User: The target is a bacterial protein, Virulence factor domain-containing protein.

Target sequence: MATYKILYWQEVPSQIRAEDGEDEITLPMPPKFMERIDQLATQRGLHGSDDYLAQWRWSDEEEREGSAQEVAEAVKAELESNCP

Starting minibinder: MSKEELIKKLEEALEKVKKGEFTSEDVEDTAQAVVEYYKDSPEEFKKDIEEFVEKHSDLKKALIKLIKYLFSYLIFEIPEEVKKFVLKLLKRQ

Predicted complex (target, then binder):
Amino acid sequence: MATYKILYWQEVPSQIRAEDGEDEITLPMPPKFMERIDQLATQRGLHGSDDYLAQWRWSDEEEREGSAQEVAEAVKAELESNCP
Amino acid sequence: MSKEELIKKLEEALEKVKKGEFTSEDVEDTAQAVVEYYKDSPEEFKKDIEEFVEKHSDLKKALIKLIKYLFSYLIFEIPEEVKKFVLKLLKRQ
Repeated sequence: MATYKILYWQEVPSQIRAEDGEDEITLPMPPKFMERIDQLATQRGLHGSDDYLAQWRWSDEEEREGSAQEVAEAVKAELESNCP
Repeated sequence: MSKEELIKKLEEALEKVKKGEFTSEDVEDTAQAVVEYYKDSPEEFKKDIEEFVEKHSDLKKALIKLIKYLFSYLIFEIPEEVKKFVLKLLKRQ
């Protein structure tokens, strides 16, 4: 049983952090997600400023069966499949 | 790891970014090495970022991409002063 949370910049996920009683795992999304964040920050006038930094937020923590690594990989795969 | 090993890893990462071959596994590996090396040395981190940017100024596009790719991994692992420094450098690029 692991808990996990997702780091977002506004609506875009950038990494998953999962932990169990043994390990803490940080797993980044593929680089195209950061490219999307950069694109939106520019489009929305938030790039390179305190406003940009203020957009980073953690999701609520959730539980899932598996090790921290297994859960992080599963969540990453799900987020990748939801990316348009 | 030594600074020389870290610089080599960063140079390899930069080349992968230039080729469009930088993966999420590369992000994790590269960012983790940076955080571990500099976690207690924010002034050295800022100095070495400037030196690395100057050394590879001919690869400016790839360098900007590399920094941006690593940033989400680094944002809660590095001191606020370093984060603001990095964003300031990105504006100058």

Every structure and binding outcome here is computed rather than measured.

For the first step, does S24G in the binder strengthen, weaken or preserve predicted binding?

Expert: It weakens it, by this estimate. The binder's S24, on helix 2, hydrogen-bonds to the target's K76. Glycine has no hydroxyl to offer and can loosen a helix. Either could matter, but the variant cannot be placed reliably on the target.

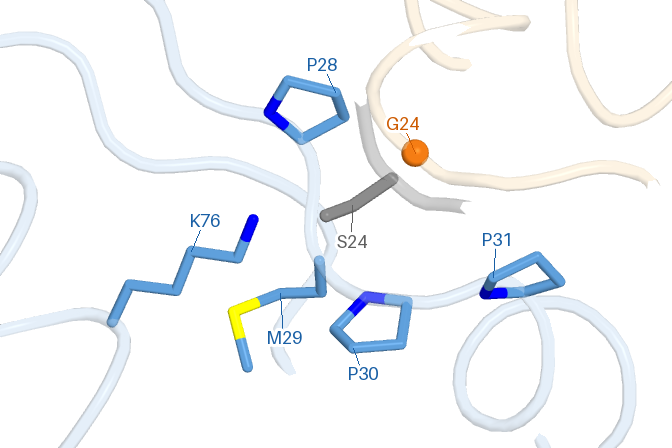
S24G near target P28, P30 and K76, with the old side chain gray, the new one orange and target residues blue. Throughout, dashed lines are the polar contacts of just the one model drawn; a bond that most other predictions lack is treated as absent in the text.

User: Does S72G improve predicted binding?

Expert: Yes, and it becomes the running best. On binder helix 4, S72 rests against target W56 and makes a backbone hydrogen bond to target Q15. Glycine gives up the packing but keeps the bond, which suggests that a side chain crowds this spot.

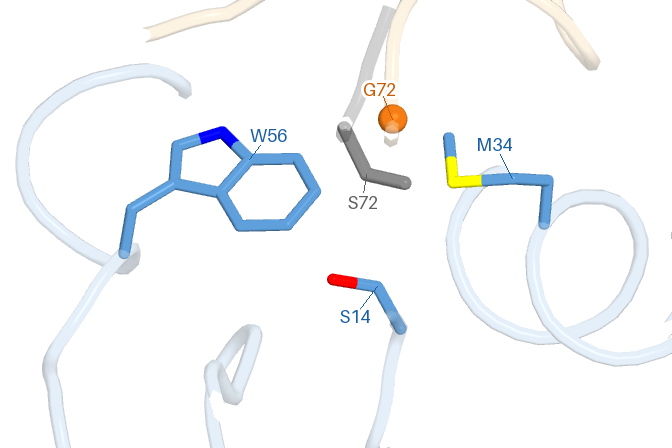
S72G beside target S14, M34 and W56.

User: Is I75K predicted to improve on the running best?

Expert: No, it is a large setback. I75, on binder helix 4, lies against target L53 and W56. Lysine yields no dependable pose, probably because it brings a charge into a hydrophobic patch.

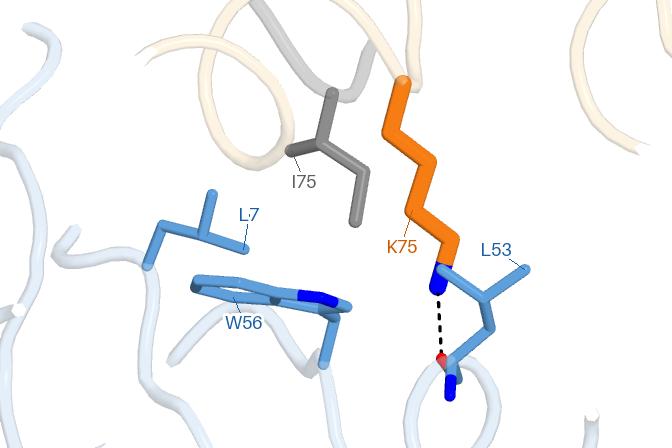
I75K with target L7, L53 and W56.

User: Does S24L enhance modelled binding?

Expert: No, it reduces it sharply. In the running best, S24 touches target P28 as well as bonding to target K76. Leucine is bulkier and its side chain cannot hydrogen-bond, both plausible causes, though its placement is uncertain.

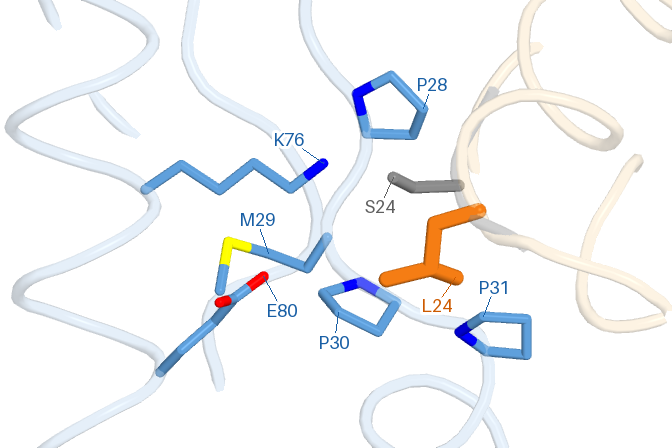
S24L laid onto the earlier design's pose, near target P28, P30 and K76.

User: Is predicted binding diminished by F71Y?

Expert: Yes, it is diminished. F71, on binder helix 4, nestles against target Y52 and L53. Tyrosine adds a hydroxyl that may lack room or a polar partner there, but the modelled complex is too uncertain to tell.

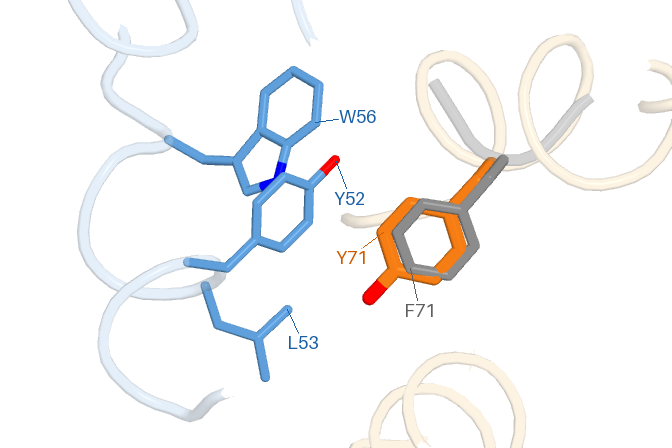
F71Y beside target Y52, L53 and W56.

User: Is L87F expected to make the binder stick better?

Expert: No, predicted binding gets worse. From binder helix 5, L87 meets target S49, Y52 and L53. Phenylalanine is also hydrophobic, so its larger, rigid ring is the likely difficulty, although no trustworthy pose shows how it sits.

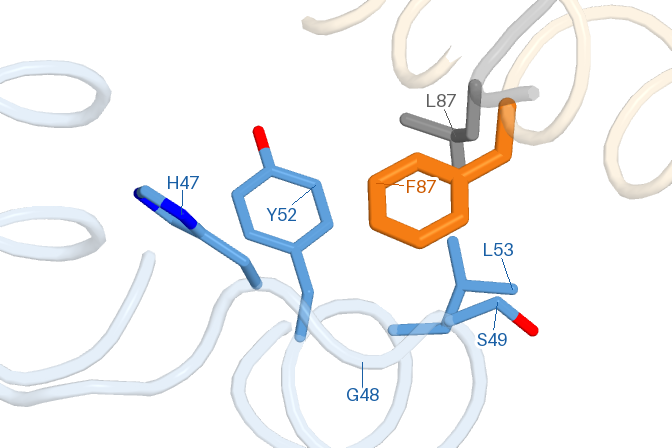
L87F among target S49, Y52 and L53.

User: What is your estimate for T23W: stronger, weaker or preserved binding?

Expert: Weaker, by this estimate. T23 sits in a binder loop and only grazes target P31. The tryptophan variant has no well-defined placement, and that faint original contact does little to explain the loss.

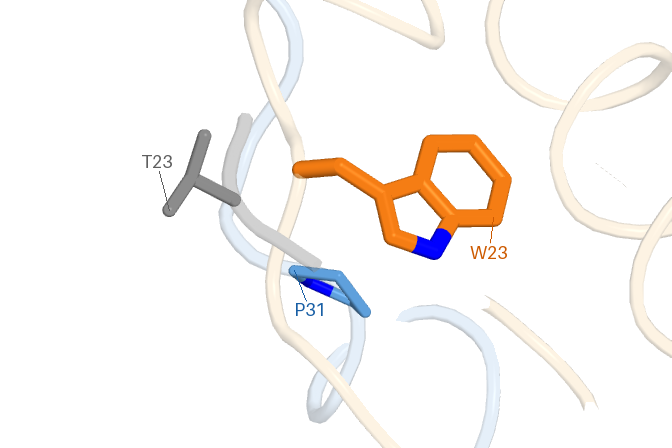
T23W near target P31.

User: Does G72I improve computed binding?

Expert: No, it makes it worse. The binder's G72 bonds to target Q15 through its backbone, while isoleucine leaves the docking unresolved. With glycine ahead of both serine and isoleucine, the helix seems to need a close approach here.

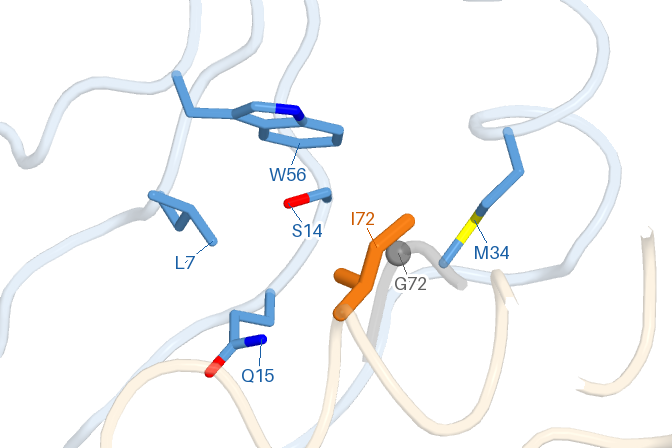
G72I with target S14, Q15, M34 and W56.

User: Would I75V be a predicted improvement on the running best?

Expert: Yes, an improvement, and it is carried forward with S72G. Valine keeps the contact with target W56 and loses the one with target L53, while binder F71 and F76 now reach W56 too. A shorter hydrophobic side chain may let its neighbors settle around that tryptophan.

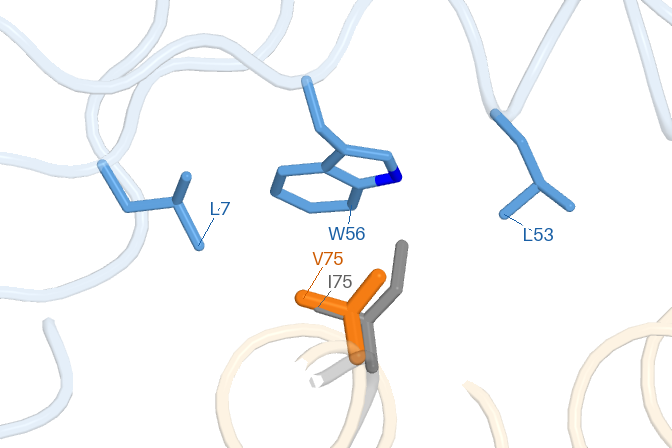
I75V beside target L7, L53 and W56.

User: Does the F76M variant enhance predicted binding?

Expert: Yes, greatly, and it is the new running best. On binder helix 4, methionine contacts target L7, W56 and W58 just as phenylalanine does, and binder G72 gains a backbone hydrogen bond to target S14. A flexible chain may follow this hydrophobic surface better than a rigid ring.

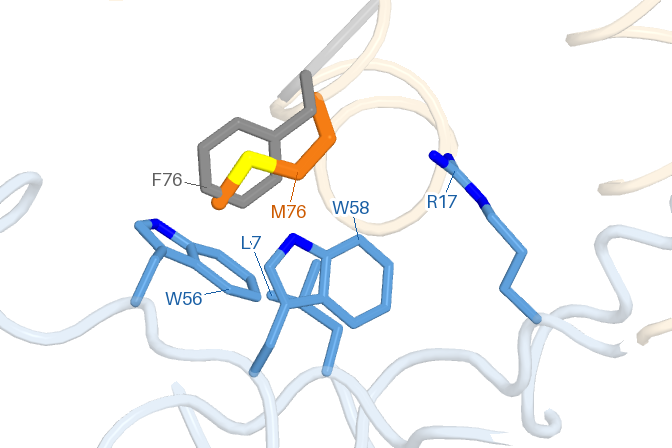
F76M among target L7, R17, W56 and W58.

User: Is modelled binding diminished in the K91M variant?

Expert: No, it is about the same, and the running best keeps lysine. K91, on binder helix 5, hydrogen-bonds to the backbone of target H47, a residue that methionine merely brushes. That bond appears to be worth little, perhaps because water competes for it.

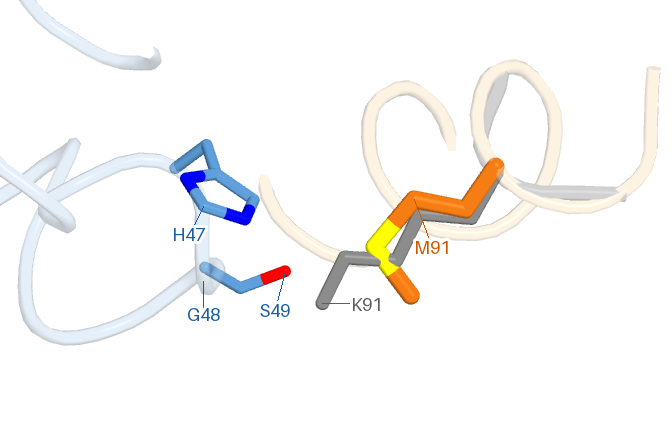
K91M near target H47, G48 and S49.

User: Does S24Y make the binder stick better in the predictions?

Expert: No, predicted binding is far worse. The binder's S24 now lies against target P30 and still bonds to target K76. Tyrosine gives no reliable arrangement. It has a hydroxyl too, but on a long ring that probably cannot fit where serine does.

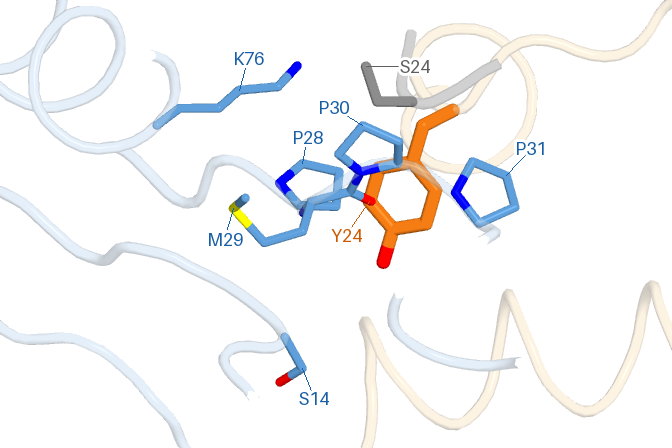
S24Y laid onto the earlier design's pose, near target P28, P30 and K76.

User: Do S24D and K91M together strengthen, weaken or preserve binding, by your estimate?

Expert: They weaken it, by this estimate. Binder D24 stays against target P30 and forms a salt bridge with K76, but also sits near the target's negatively charged E80. Binder M91 only skims target H47, G48 and S49. Since K91M alone is neutral, aspartate is the likelier cause, with repulsion perhaps outweighing the salt bridge.

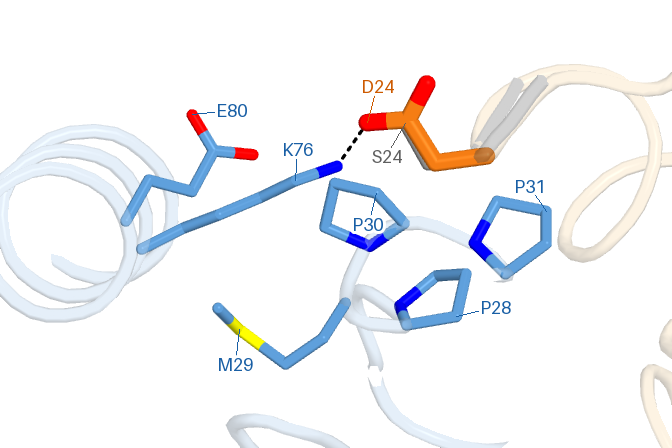
S24D with target P30, K76 and E80.

User: Does L87A improve predicted binding?

Expert: No, it worsens it. Alanine still touches target S49 and L53 but no longer reaches Y52. New packing of binder K68 against target M34, and binder K91 against target H47, apparently does not compensate. As phenylalanine also loses, leucine's intermediate size seems to suit this site.

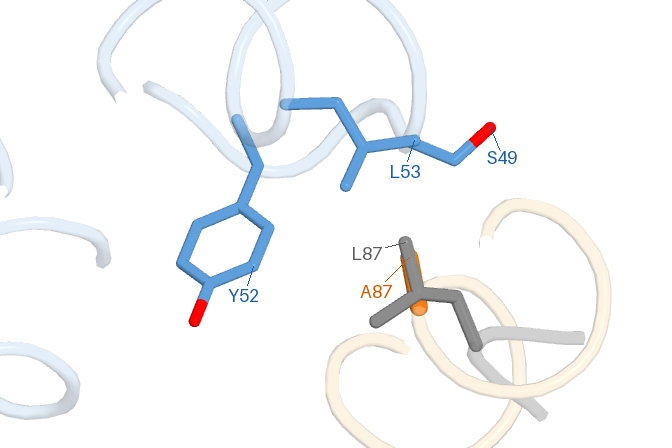
L87A beside target S49, Y52 and L53.

User: Is K91S predicted to be better than the running best?

Expert: No, roughly equal, so it is not kept. Serine loses the bond to the backbone of target H47 and makes no lasting contact in its place, again suggesting that the bond is dispensable.

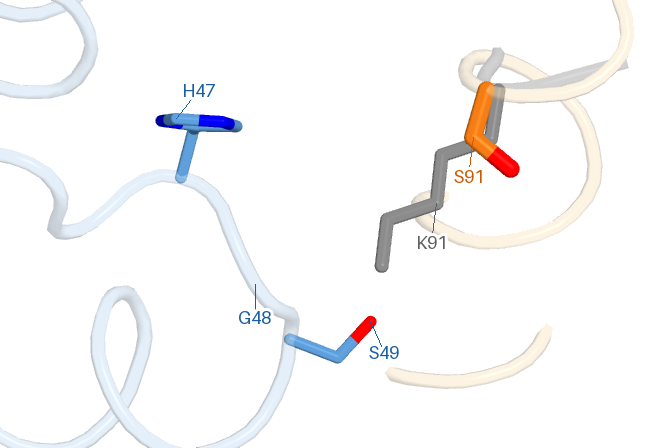
K91S near target H47, G48 and S49.

User: Does combining D58K with Y73F enhance computed binding?

Expert: No, it reduces it. Binder loop position 58 has no stable target contact with either residue. On helix 4, F73 keeps tyrosine's backbone bond to target Q15 and its packing against target T26 and P28. Elsewhere, binder S24 leaves target P30, binder F71 leaves target W56, and binder G72 loses its bond to target S14. This step cannot separate the two substitutions.

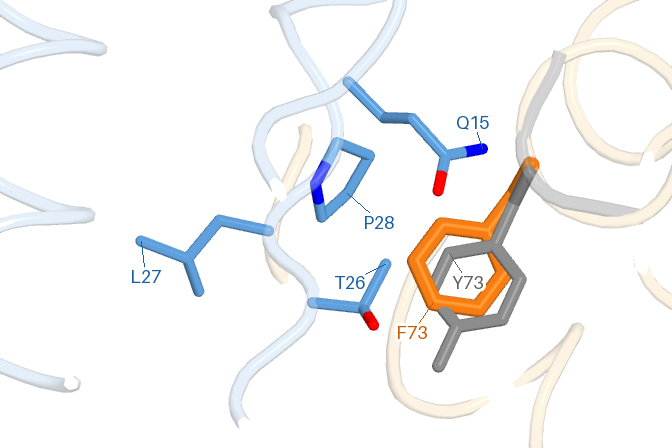
Y73F with target Q15, T26, L27 and P28.

User: Is predicted binding diminished by Y73F alone?

Expert: Yes, it is diminished even without D58K. The contacts with target Q15, T26 and P28 persist, but binder G72 again loses its bond to target S14. Tyrosine's hydroxyl may help position the helix, though the contacts do not show how.

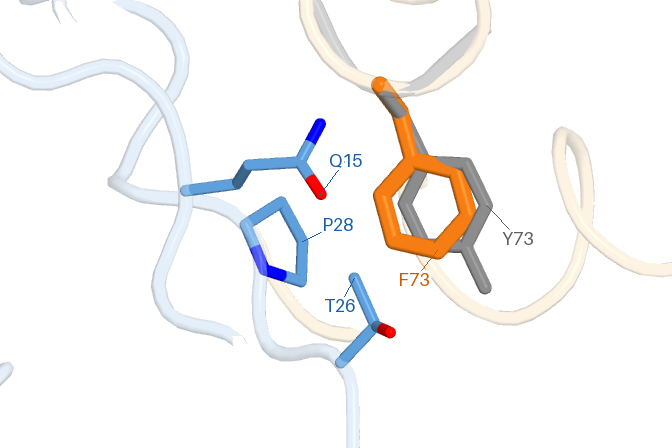
Y73F beside target Q15, T26 and P28.

User: Would you expect Y73L with K91N to make the binder stick better?

Expert: No, predicted binding is much worse. Binder L73 packs against target Q15 and P28 but loses T26 and the backbone bond to Q15, while binder N91 hardly reaches target H47. Binder S24 also parts from target P30, and binder G72 loses its bond to target S14. Given the tolerance at position 91, losing the aromatic ring is the more plausible cause, but neither substitution is tested alone.

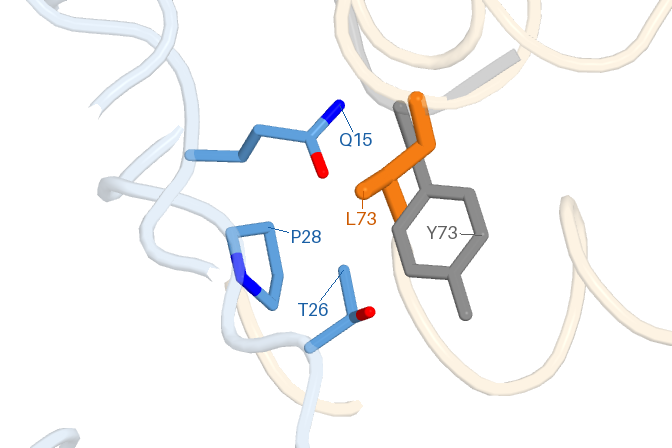
Y73L near target Q15, T26 and P28.

User: Does V27I with K91M strengthen, weaken or preserve predicted binding?

Expert: It strengthens it, by this estimate, and both substitutions are kept. On binder helix 2, I27 meets target P28 and P31 as valine does, while binder M91 lightly touches target H47 and S49 in place of lysine's hydrogen bond. K91M alone is neutral, so isoleucine may help by filling more space against the prolines, although a joint effect remains possible.

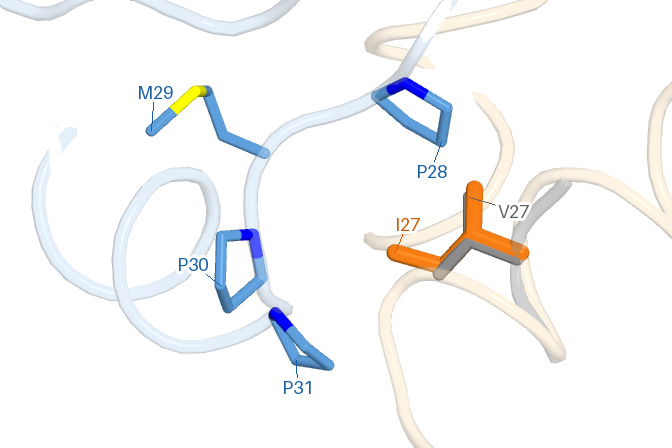
V27I beside target P28, M29, P30 and P31.

User: Which design is best overall?

Expert: The predictions favor this sequence: MSKEELIKKLEEALEKVKKGEFTSEDIEDTAQAVVEYYKDSPEEFKKDIEEFVEKHSDLKKALIKLIKYLFGYLVMEIPEEVKKFVLKLLMRQ

It carries V27I, S72G, I75V, F76M and K91M. Its predicted binding is far better than the starting design's, and its interface is modelled with confidence.

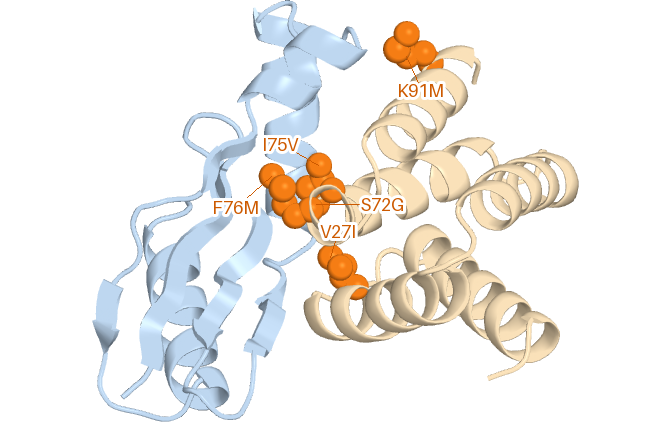
The whole final complex, target pale blue and binder pale orange, with side chains that differ from the start as orange spheres.

User: What does this target want from a binder?

Expert: The predictions favor closely fitted hydrophobic side chains against the target's L7, Y52, L53, W56 and W58. On the binder, that means phenylalanine at 71, a compact valine at 75, a flexible methionine at 76 and a mid-sized leucine at 87. Glycine at 72 and tyrosine at 73 are preferred where the binder's backbone bonds to target Q15. Along the target's P28 to P31 stretch, the predictions favor a small, uncharged hydrogen-bonding serine at binder position 24 and probably isoleucine at 27.

Binder K68, E77 and K84 form salt bridges with target D38, R17 and D50, respectively, and binder Y69 hydrogen-bonds to target E35, though no step tests these. Binder position 91 tolerates methionine or serine.

On the binder, the predictions argue against bulk at 23, 24 or 72, glycine or aspartate at 24, lysine at 75, adding a hydroxyl at 71 or removing it at 73, and either phenylalanine or alanine at 87.